The surface this binder covered was a mostly helical face of an acyl-CoA dehydrogenase C-terminal domain-containing protein from Actinomycetota, a strip of hydrophobic side chains with charged residues along its edges. The binder was a helical minibinder of 82 residues. All structures and effects here were computed, by comparing predicted interfaces, and none was measured.

Target sequence: MAQDVFVPGHRLYSVSRAIDNEYGTEHTDEALYRSSFIPLLTLILAGPQLGLGRAALRFVVEKAPRRGITYTKFERQVDSTAFQLQIARAATLIDTAHLHAFRAADDIDDMAGRGEKMPYLARARVRADTAHAITQIRRAIDDLLSAHGASSFADVSPLQRMWRDSNTAGRHAVIDPLVNQEVYGKALLGVPYEENITPLI

Starting binder: HKLEDEAARELTRILKRLLEKGDSEDGLDDAIKEFMIEFAEYFGLKKADLERIFKTADDPFDALERFVEAVIEKLFDEEERR

Here is the predicted structure of the unmutated complex.
Amino acid sequence: MAQDVFVPGHRLYSVSRAIDNEYGTEHTDEALYRSSFIPLLTLILAGPQLGLGRAALRFVVEKAPRRGITYTKFERQVDSTAFQLQIARAATLIDTAHLHAFRAADDIDDMAGRGEKMPYLARARVRADTAHAITQIRRAIDDLLSAHGASSFADVSPLQRMWRDSNTAGRHAVIDPLVNQEVYGKALLGVPYEENITPLI
Amino acid sequence: HKLEDEAARELTRILKRLLEKGDSEDGLDDAIKEFMIEFAEYFGLKKADLERIFKTADDPFDALERFVEAVIEKLFDEEERR
């Protein structure tokens, strides 16, 4: 009774839930709730971060031609080599994060297309890719805020909001960089799933 | 397996769209809400539960994190009952 309360009718169907518990469909339902979706649920949390990174880069780049650098000769940020390097580094961090997140998404999609369960090491890597992507975006936005500088409240307000959002969106343990690094490192070094630091892999 | 695979592919497709989004936070907020609504159907989260999350969360990012946590706890609780 209670176990079926939150099961979507159209998906568990016609066949649904009662069959899960009575006729050995347990095996399919376990795969549905556990092995198919944990990597996806982890990776979802990188999505908002990647969007914020792109938005922050666009904002800073679009404003740069019409902003000077206070207490320097530069009437336009775009003319400063230091600024140019900051933008390139931030853009590279964002690109790197995107590559890792999409590699993880492609890995999940590939296994689903084959009808195969994702192996333990591959699932552990999804967690690592996710946390890495989020970390790289946070660093990129922090760098962009520094490069952009402050001039007025209205001028930096959207970028400061993006910075705040990117820093608060990483608090969940499932995407904590150190947790995810240990998950992946243990898998790489042959520690079995059951001895890893969490079953959420 | 077919139902699992269809769900994973559809949710991965929506995820890839989120990964491409970058023009504004407002468009991203709508995409997060759309994702949560569609995803909840696969896990049996009631619309009342989603509404509570939306109303009590600090922002759409917090709402997504709470949603993911709720789904994971459901999956973990079923694992423990074995």
């Amino acid at each position: 009774m209670a176990q079926d309360v939150f099961v979507p009718g159209h998906r568990l169907y016609s066949v649904s839930r009662a069959i899960d518990n009575e006729y050995g469909t347990e095996h399919t339902d376990e795969a549905l709730y556990r092995s198919s979706f944990i990597p996806l649920l982890t990776l979802i949390l990188a999505g908002p971060q990647l969007g914020l990174g792109r938005a922050a880069l666009r904002f800073v780049v679009e404003k740069a031609p019409r902003r000077g650098i206070t207490y320097t000769k530069f009437e336009r940020q775009v003319d400063s080599t230091a600024f140019q390097l900051q933008i390139a580094r931030a853009a590279t961090l964002i690109d790197t994060a995107h590559l890792h997140a999409f590699r993880a998404a492609d890995d999940i999609d590939d296994m689903a297309g084959r009808g195969e369960k994702m192996p333990y090491l591959a699932r552990a890597r999804v967690r690592a890719d996710t946390a890495h992507a989020i970390t790289q975006i946070r660093r990129a936005i922090d760098d962009l805020l520094s490069a952009h500088g402050a001039s007025s409240f209205a001028d930096v307000s959207p970028l400061q909001r993006m910075w705040r959002d990117s820093n608060t969106a990483g608090r969940h343990a499932v995407i904590d960089p150190l947790v995810n690094q240990e998950v992946y490192g243990k898998a790489l070094l042959g520690v079995p799933y059951e001895e890893n630091i969490t079953p959420l892999i | 397996h077919k139902l699992e695979d269809e769900a994973a592919r559809e949710l991965t497709r929506i995820l890839k769209r989120l990964l491409e989004k970058g023009d504004s936070e407002d468009g991203l907020d709508d995409a997060i809400k759309e994702f949560m609504i569609e995803f909840a159907e696969y896990f049996g989260l009631k619309k009342a539960d989603l509404e509570r999350i939306f109303k009590t969360a600090d922002d759409p990012f917090d709402a997504l994190e709470r949603f993911v946590e709720a789904v994971i706890e459901k999956l973990f609780d079923e694992e423990e009952r074995r």

Each variant was made from the best design up to that point, which I'll call the parent.

Predicted affinity following K2E, L45I and F54Y turned out about the same. These binder positions, in helix 1, a loop and helix 3, had no lasting contact with the target before or after, which probably explains the indifference. A few contacts changed elsewhere, including a new hydrogen bond from binder Glu69 to target His172, but the swaps were not kept.

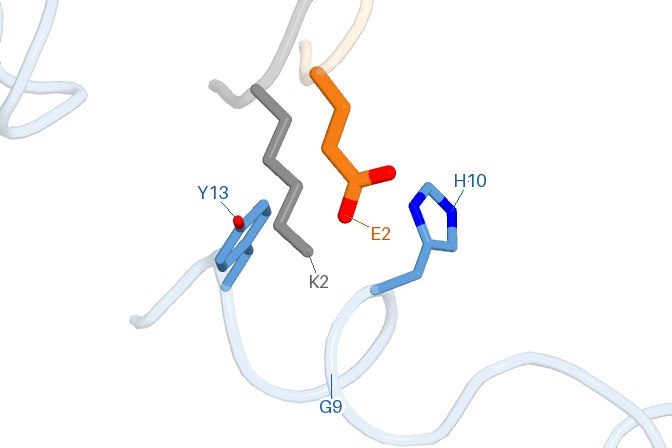
K2E near target Gly9, His10 and Tyr13, with the old side chain gray, the new one orange and target residues blue. Dashes in these pictures mark polar contacts in a single prediction; some don't hold up in repeat predictions, and the text doesn't count them.

What E4D did, basically, was leave predicted binding as it was. Binder Glu4 in helix 1 only grazed target Tyr33, and the shorter Asp did likewise with the same charge. There seemed to be little at stake at this position, and the parent stayed.

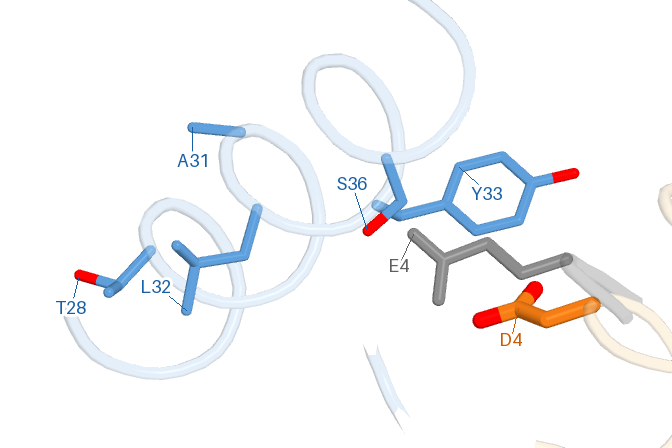
E4D with target Thr28, Ala31, Leu32, Tyr33 and Ser36.

With D5I, Y42W and F61V, the binder was predicted to bind about as readily as before. Binder Ile5 settled against target Gly115 and binder Trp42 against target Tyr33, where the old residues had hardly made contact. In helix 4, binder Phe61 had reached target Pro48, Leu52, Asp165 and Ala169, whereas Val reached only Pro48. The pose also moved. Gains may have offset losses, but the swaps could not be judged separately, and none was kept.

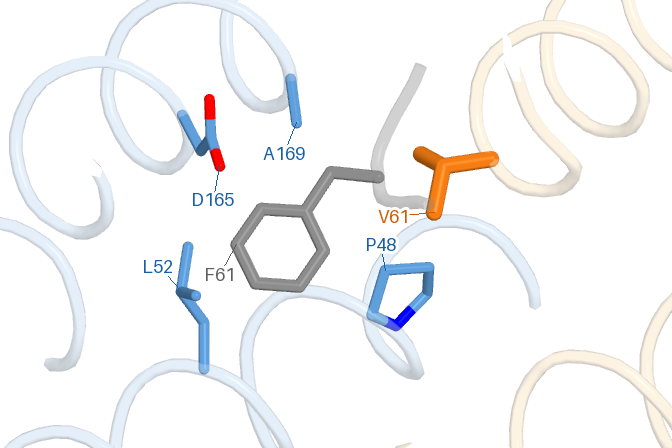
F61V with target Pro48, Leu52, Asp165 and Ala169.

Relative to the parent, F35V, F61L and K74D seemed to leave modelled complex formation unaffected. Binder Val35 in helix 2 still met target Ile44, as Phe had. Binder Leu61 held on to target Pro48 and Ala169 while giving up Leu52 and Asp165, and binder position 74 stayed off the interface. Smaller hydrophobic residues were apparently tolerable in this combination, but the parent was retained.

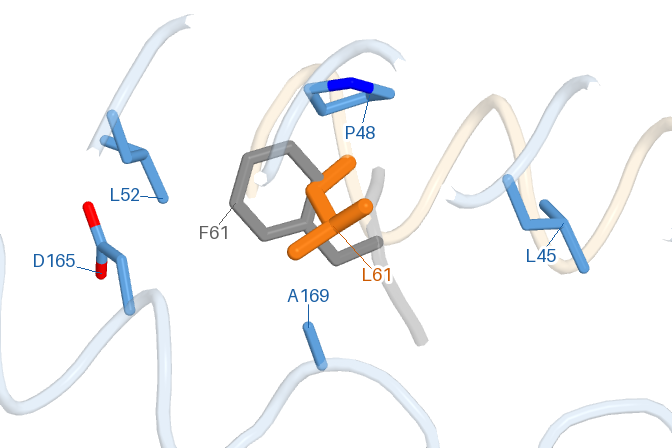
F61L with target Leu45, Pro48, Leu52, Asp165 and Ala169.

Let's talk about D5Y, which didn't appreciably change predicted binding. Binder Asp5 had just brushed target Ala112 and Gly115, and the larger Tyr lay against both and reached Glu116. Elsewhere, binder Glu25 lost its salt bridge to target Arg161 but also escaped the like charge of target Asp165. The extra contact brought no net benefit, so the swap was dropped.

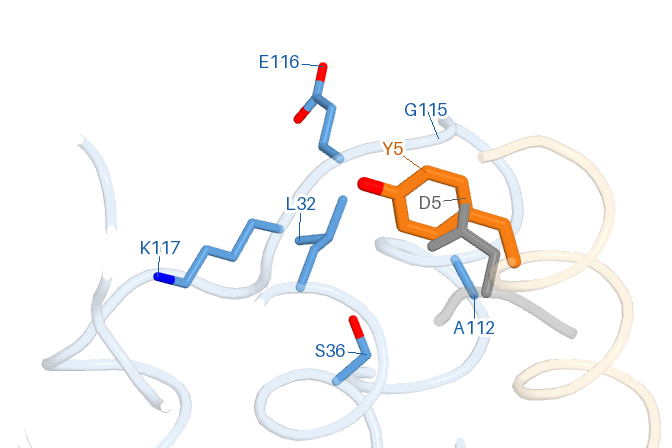
D5Y with target Leu32, Ser36, Ala112, Gly115, Glu116 and Lys117.

In terms of predicted binding, E20M was a large improvement over the parent. Binder residue 20, at the end of helix 1, had the same partners before and after: its backbone hydrogen-bonded to target Arg54 and its side chain rested on target Phe102. The likely difference was chemical, since Met can cover an aromatic ring without the cost of pulling a carboxylate partly out of water.

Elsewhere, binder Glu25 picked up target Met162 and binder Val68 picked up target Ile44, while binder Lys16 lost its salt bridge to target Asp109. The hydrogen bond from binder Glu69 to target His172 appeared too, but it had also turned up in neutral variants and was an unlikely cause. This variant became the parent.

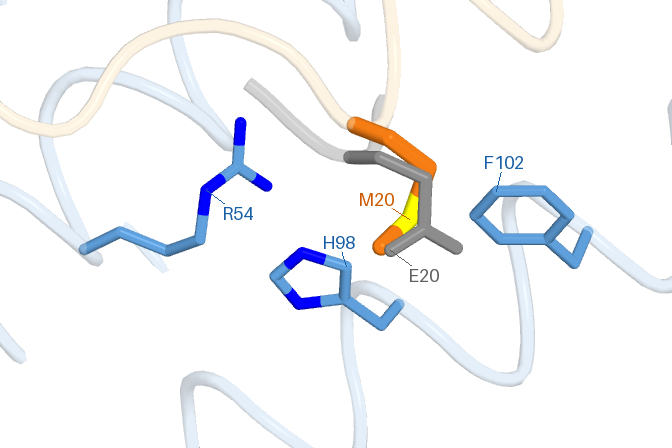
E20M with target Arg54, His98 and Phe102.

Computed affinity following E78R came out essentially unchanged. Binder Glu78, late in helix 4, had sat against the like charge of target Glu30, so reversing it might look attractive. But Arg only skimmed target Glu30 and Tyr33 and formed no salt bridge. Meanwhile, binder Glu4 gained a salt bridge to target Lys117 and binder Asp23 lost one to target Arg58. The swap was not kept.

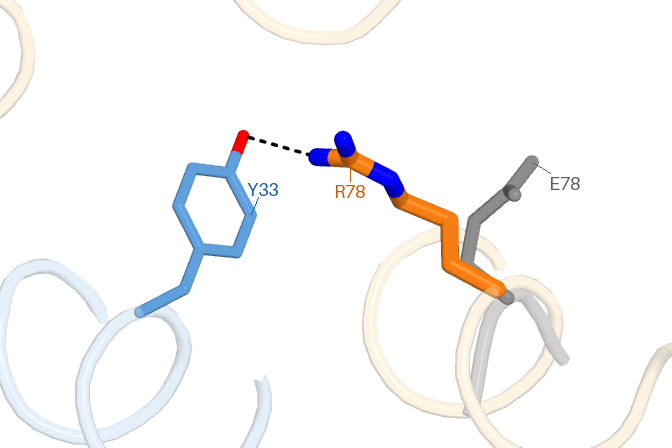
E78R near target Tyr33, with the old binder overlaid on the new pose.

What F43Y did was sharply reduce predicted binding. Binder residue 43 in helix 2 leaned on target Phe37 with either ring, but the pose shifted and binder Arg9 lost some contact with target Asp109. The added hydroxyl may have been awkward in this particular arrangement, though the contacts did not really explain so large a drop. The parent kept Phe43.

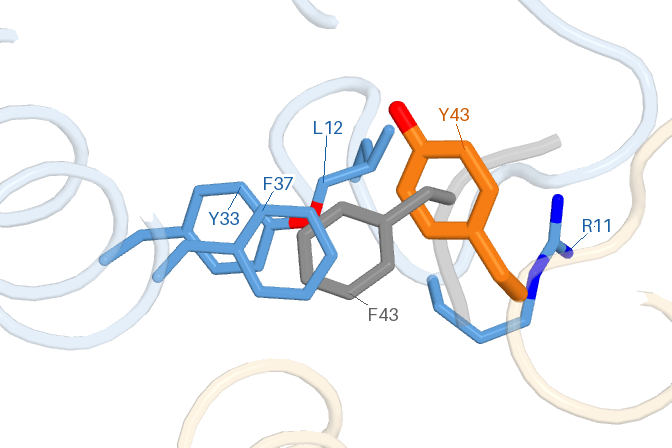
F43Y with target Arg11, Leu12, Tyr33 and Phe37.

Given D23Q, the binder was predicted to bind the target much less readily. Binder Asp23, in the loop after helix 1, had formed a salt bridge with target Arg58, and neutral Gln found no stable partner. The binder moved, losing the contact from its Leu11 to target Phe37 and the salt bridge from its Glu79 to target Arg34. The Arg58 bridge had vanished harmlessly in other variants, so that bridge alone was probably not the explanation. Asp may also have helped shape the loop, and it stayed.

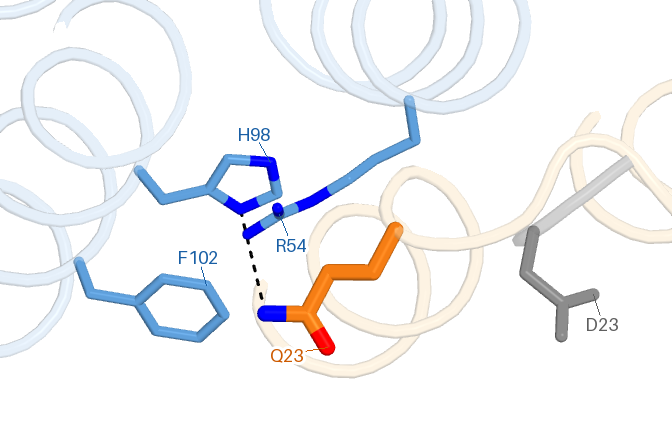
D23Q with target Arg54, His98 and Phe102, the old binder superimposed on the new pose.

Compared with the parent, L64Q seemed to strongly disfavor complex formation in the model. Binder Leu64 in helix 4 had nestled among target Ile44, Leu45 and Pro48. Gln kept those neighbours and even hydrogen-bonded to the backbone of Ile44, but the pose changed and binder Leu15 came away from target Leu40. Presumably that hydrogen bond could not repay the cost of burying a polar amide in such a greasy spot. Leu64 was retained.

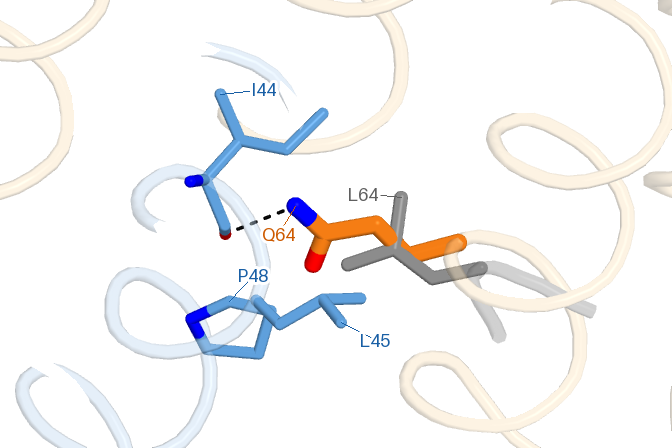
L64Q with target Ile44, Leu45 and Pro48.

Now take F61V on its own, which hurt predicted binding badly. As before, binder Val61 reached only target Pro48, abandoning Leu52, Asp165 and Ala169. The binder shifted, with its Glu25 leaving target Met162 and its Leu28 leaving target Gly51. The same swap had been part of a neutral variant earlier, so either its companions had compensated or the ring mattered more once Met20 was present. Phe61 stayed.

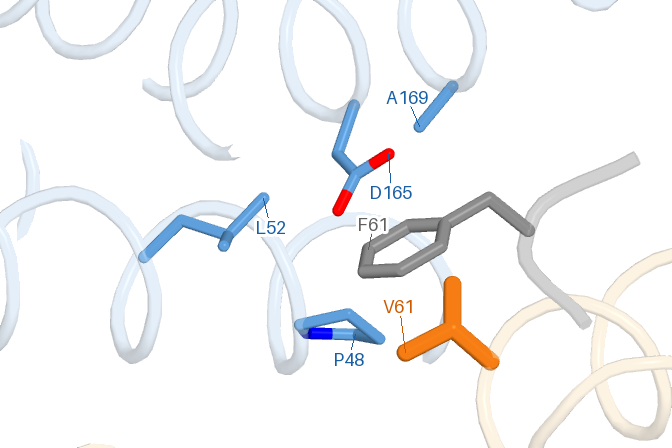
F61V with target Pro48, Leu52, Asp165 and Ala169.

For predicted binding, A8M, L19M and F43Y together were a clear step up from the parent. In helix 1, binder Ala8 had scarcely reached the target, whereas Met lay across target Ser36, Phe37 and Leu40. Binder Met19 kept what Leu had, namely target Leu50, Ala101, Phe102 and a backbone hydrogen bond to Arg54, and added Leu43. Binder Tyr43 still rested on target Phe37. As the pose adjusted, binder Leu18 gained target Pro48, binder Glu25 gained target Leu52 and binder Phe39 gained target Phe37.

Long, flexible side chains plausibly filled the hydrophobic surface better, but no swap could be credited individually. F43Y had been harmful alone, so it was either accommodated in the new pose or outweighed. All three were carried forward in the new parent.

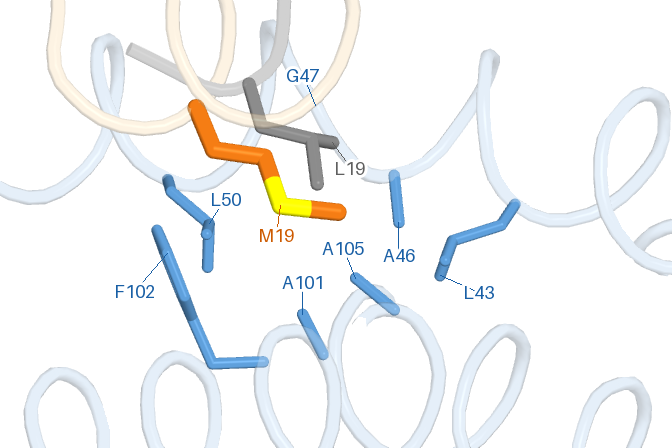
L19M with target Leu43, Ala46, Gly47, Leu50, Ala101, Phe102 and Ala105.

Predicted affinity following D5Y on this parent turned out far lower. Binder Asp5 had touched target Ala112. Tyr added target Tyr33, Gly115 and Glu116, with a backbone hydrogen bond to Tyr33. However, the binder moved, and the recently gained contacts of its Leu18, Met19 and Glu25 with target Pro48, Leu43 and Leu52 all went. Since the swap had been neutral on the starting design, the ring probably conflicted with this newer pose in particular. It was discarded.

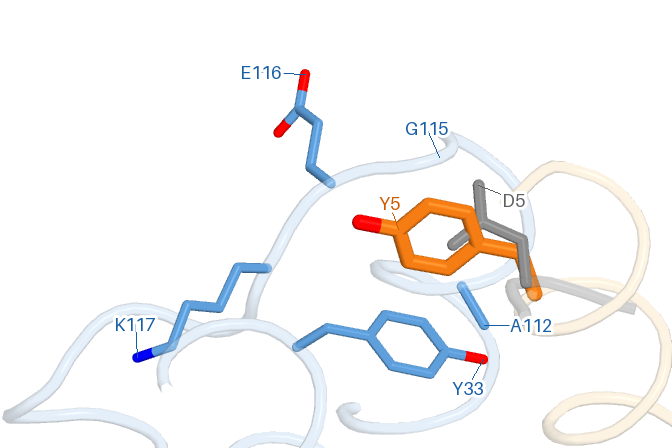
D5Y with target Tyr33, Ala112, Gly115, Glu116 and Lys117.

What K16R, L28Q and F35K did, basically, was cut predicted binding steeply. Binder Lys16 had lain along target Phe102 and Ala105 while pairing with Asp106. Arg formed salt bridges to both Asp106 and Asp109 but gave up the nonpolar contacts. In helix 2, binder Leu28 had covered target Pro48, Gly51 and Leu52, and binder Phe35 had covered target Ile44; neither polar replacement stayed in contact. The pose moved, and binder Met19 lost its hydrogen bond to target Arg54. Lost hydrophobic coverage was a likely cause, though the blame could not be divided, and the parent stood.

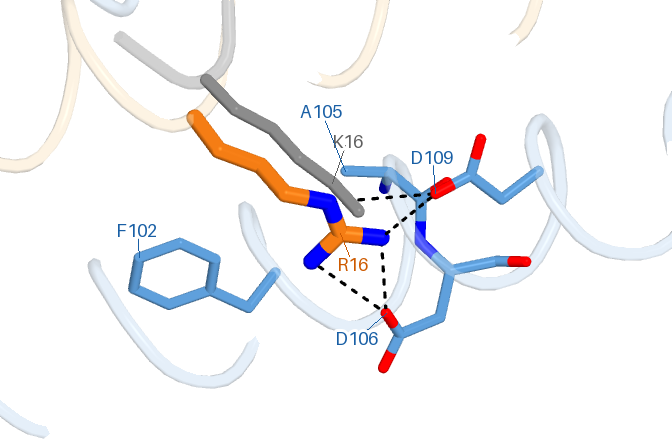
K16R with target Phe102, Ala105, Asp106 and Asp109.

Carrying L11I, the binder was expected to bind much as before. Binder Leu11 in helix 1 had touched target Phe37 and Leu40, and Ile kept only Leu40. The pose shifted, and binder Leu15 and Phe39 lost contact with that same target leucine. This patch apparently tolerated some repacking by a similarly hydrophobic residue, but the swap was not kept.

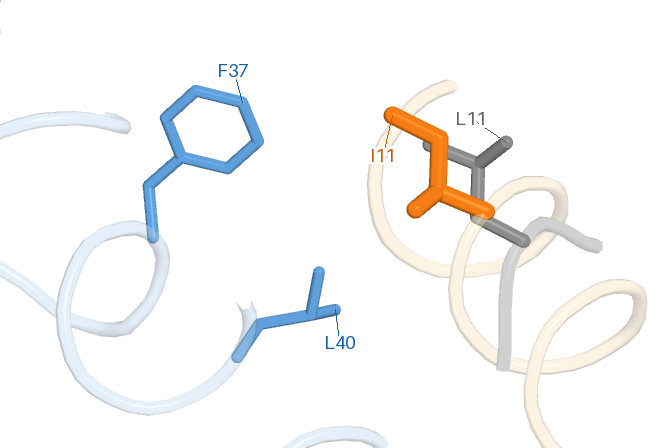
L11I with target Phe37 and Leu40.

Against the parent, V71L appeared to make little difference to modelled complex formation. Binder Val71 in helix 4 had met target Phe37 and Leu41, while Leu met only Leu41. The side chain remained nonpolar, which was perhaps enough here, and the parent was left as it was.

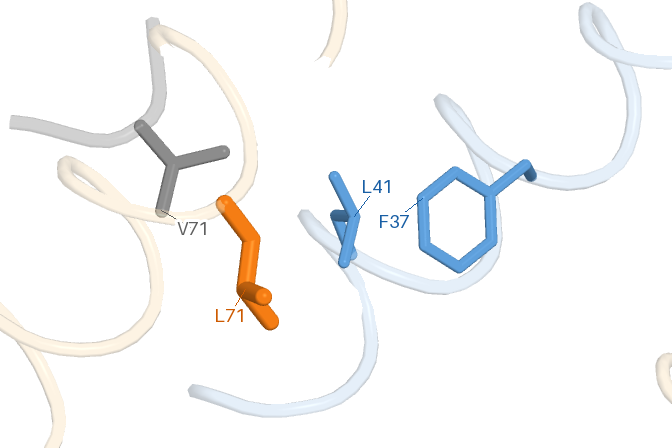
V71L with target Phe37 and Leu41.

The best design overall carried A8M, L19M, E20M and F43Y. It was predicted to bind far better than the starting binder, with a confidently modelled interface.

Final binder: HKLEDEAMRELTRILKRLMMKGDSEDGLDDAIKEFMIEFAEYYGLKKADLERIFKTADDPFDALERFVEAVIEKLFDEEERR

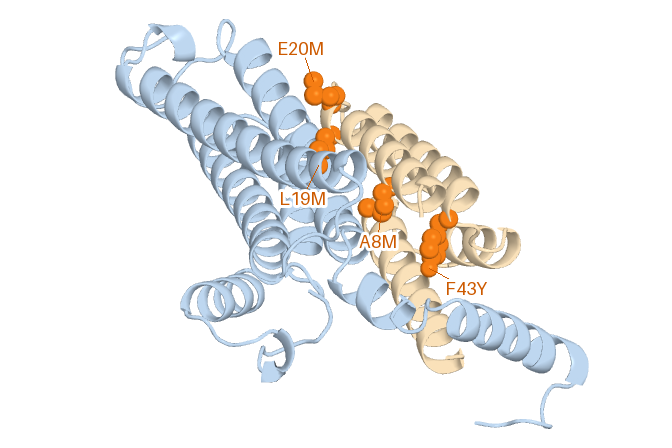
The whole final complex, with the target pale blue, the binder pale orange and side chains that differ from the start as orange spheres.

So what did this target want? The predictions favored broad nonpolar coverage of its strip from Phe37 to Leu52, supplied by binder Met8, Leu11, Leu15, Leu28, Phe35, Phe39, Phe61, Leu64 and Val68. They also favored hydrophobic side chains at binder positions 19 and 20, against target Phe102, with the backbone hydrogen-bonded to target Arg54. Met20 had the clearest support, while Met8 and Met19 were tested only in combination. Phe was the safest choice at binder position 61, and positions 11 and 71 accepted similar aliphatic residues.

Around the edge, the best model paired binder Arg9, Lys16 and Glu25 with target Asp109, Asp106 and Arg161, and Asp was preferred to Gln at binder position 23. The predictions argued against polar residues on the hydrophobic strip, especially at binder position 64 and possibly at 28 and 35. They also argued against Tyr at binder position 5 in the final design, and against introducing Tyr43 by itself.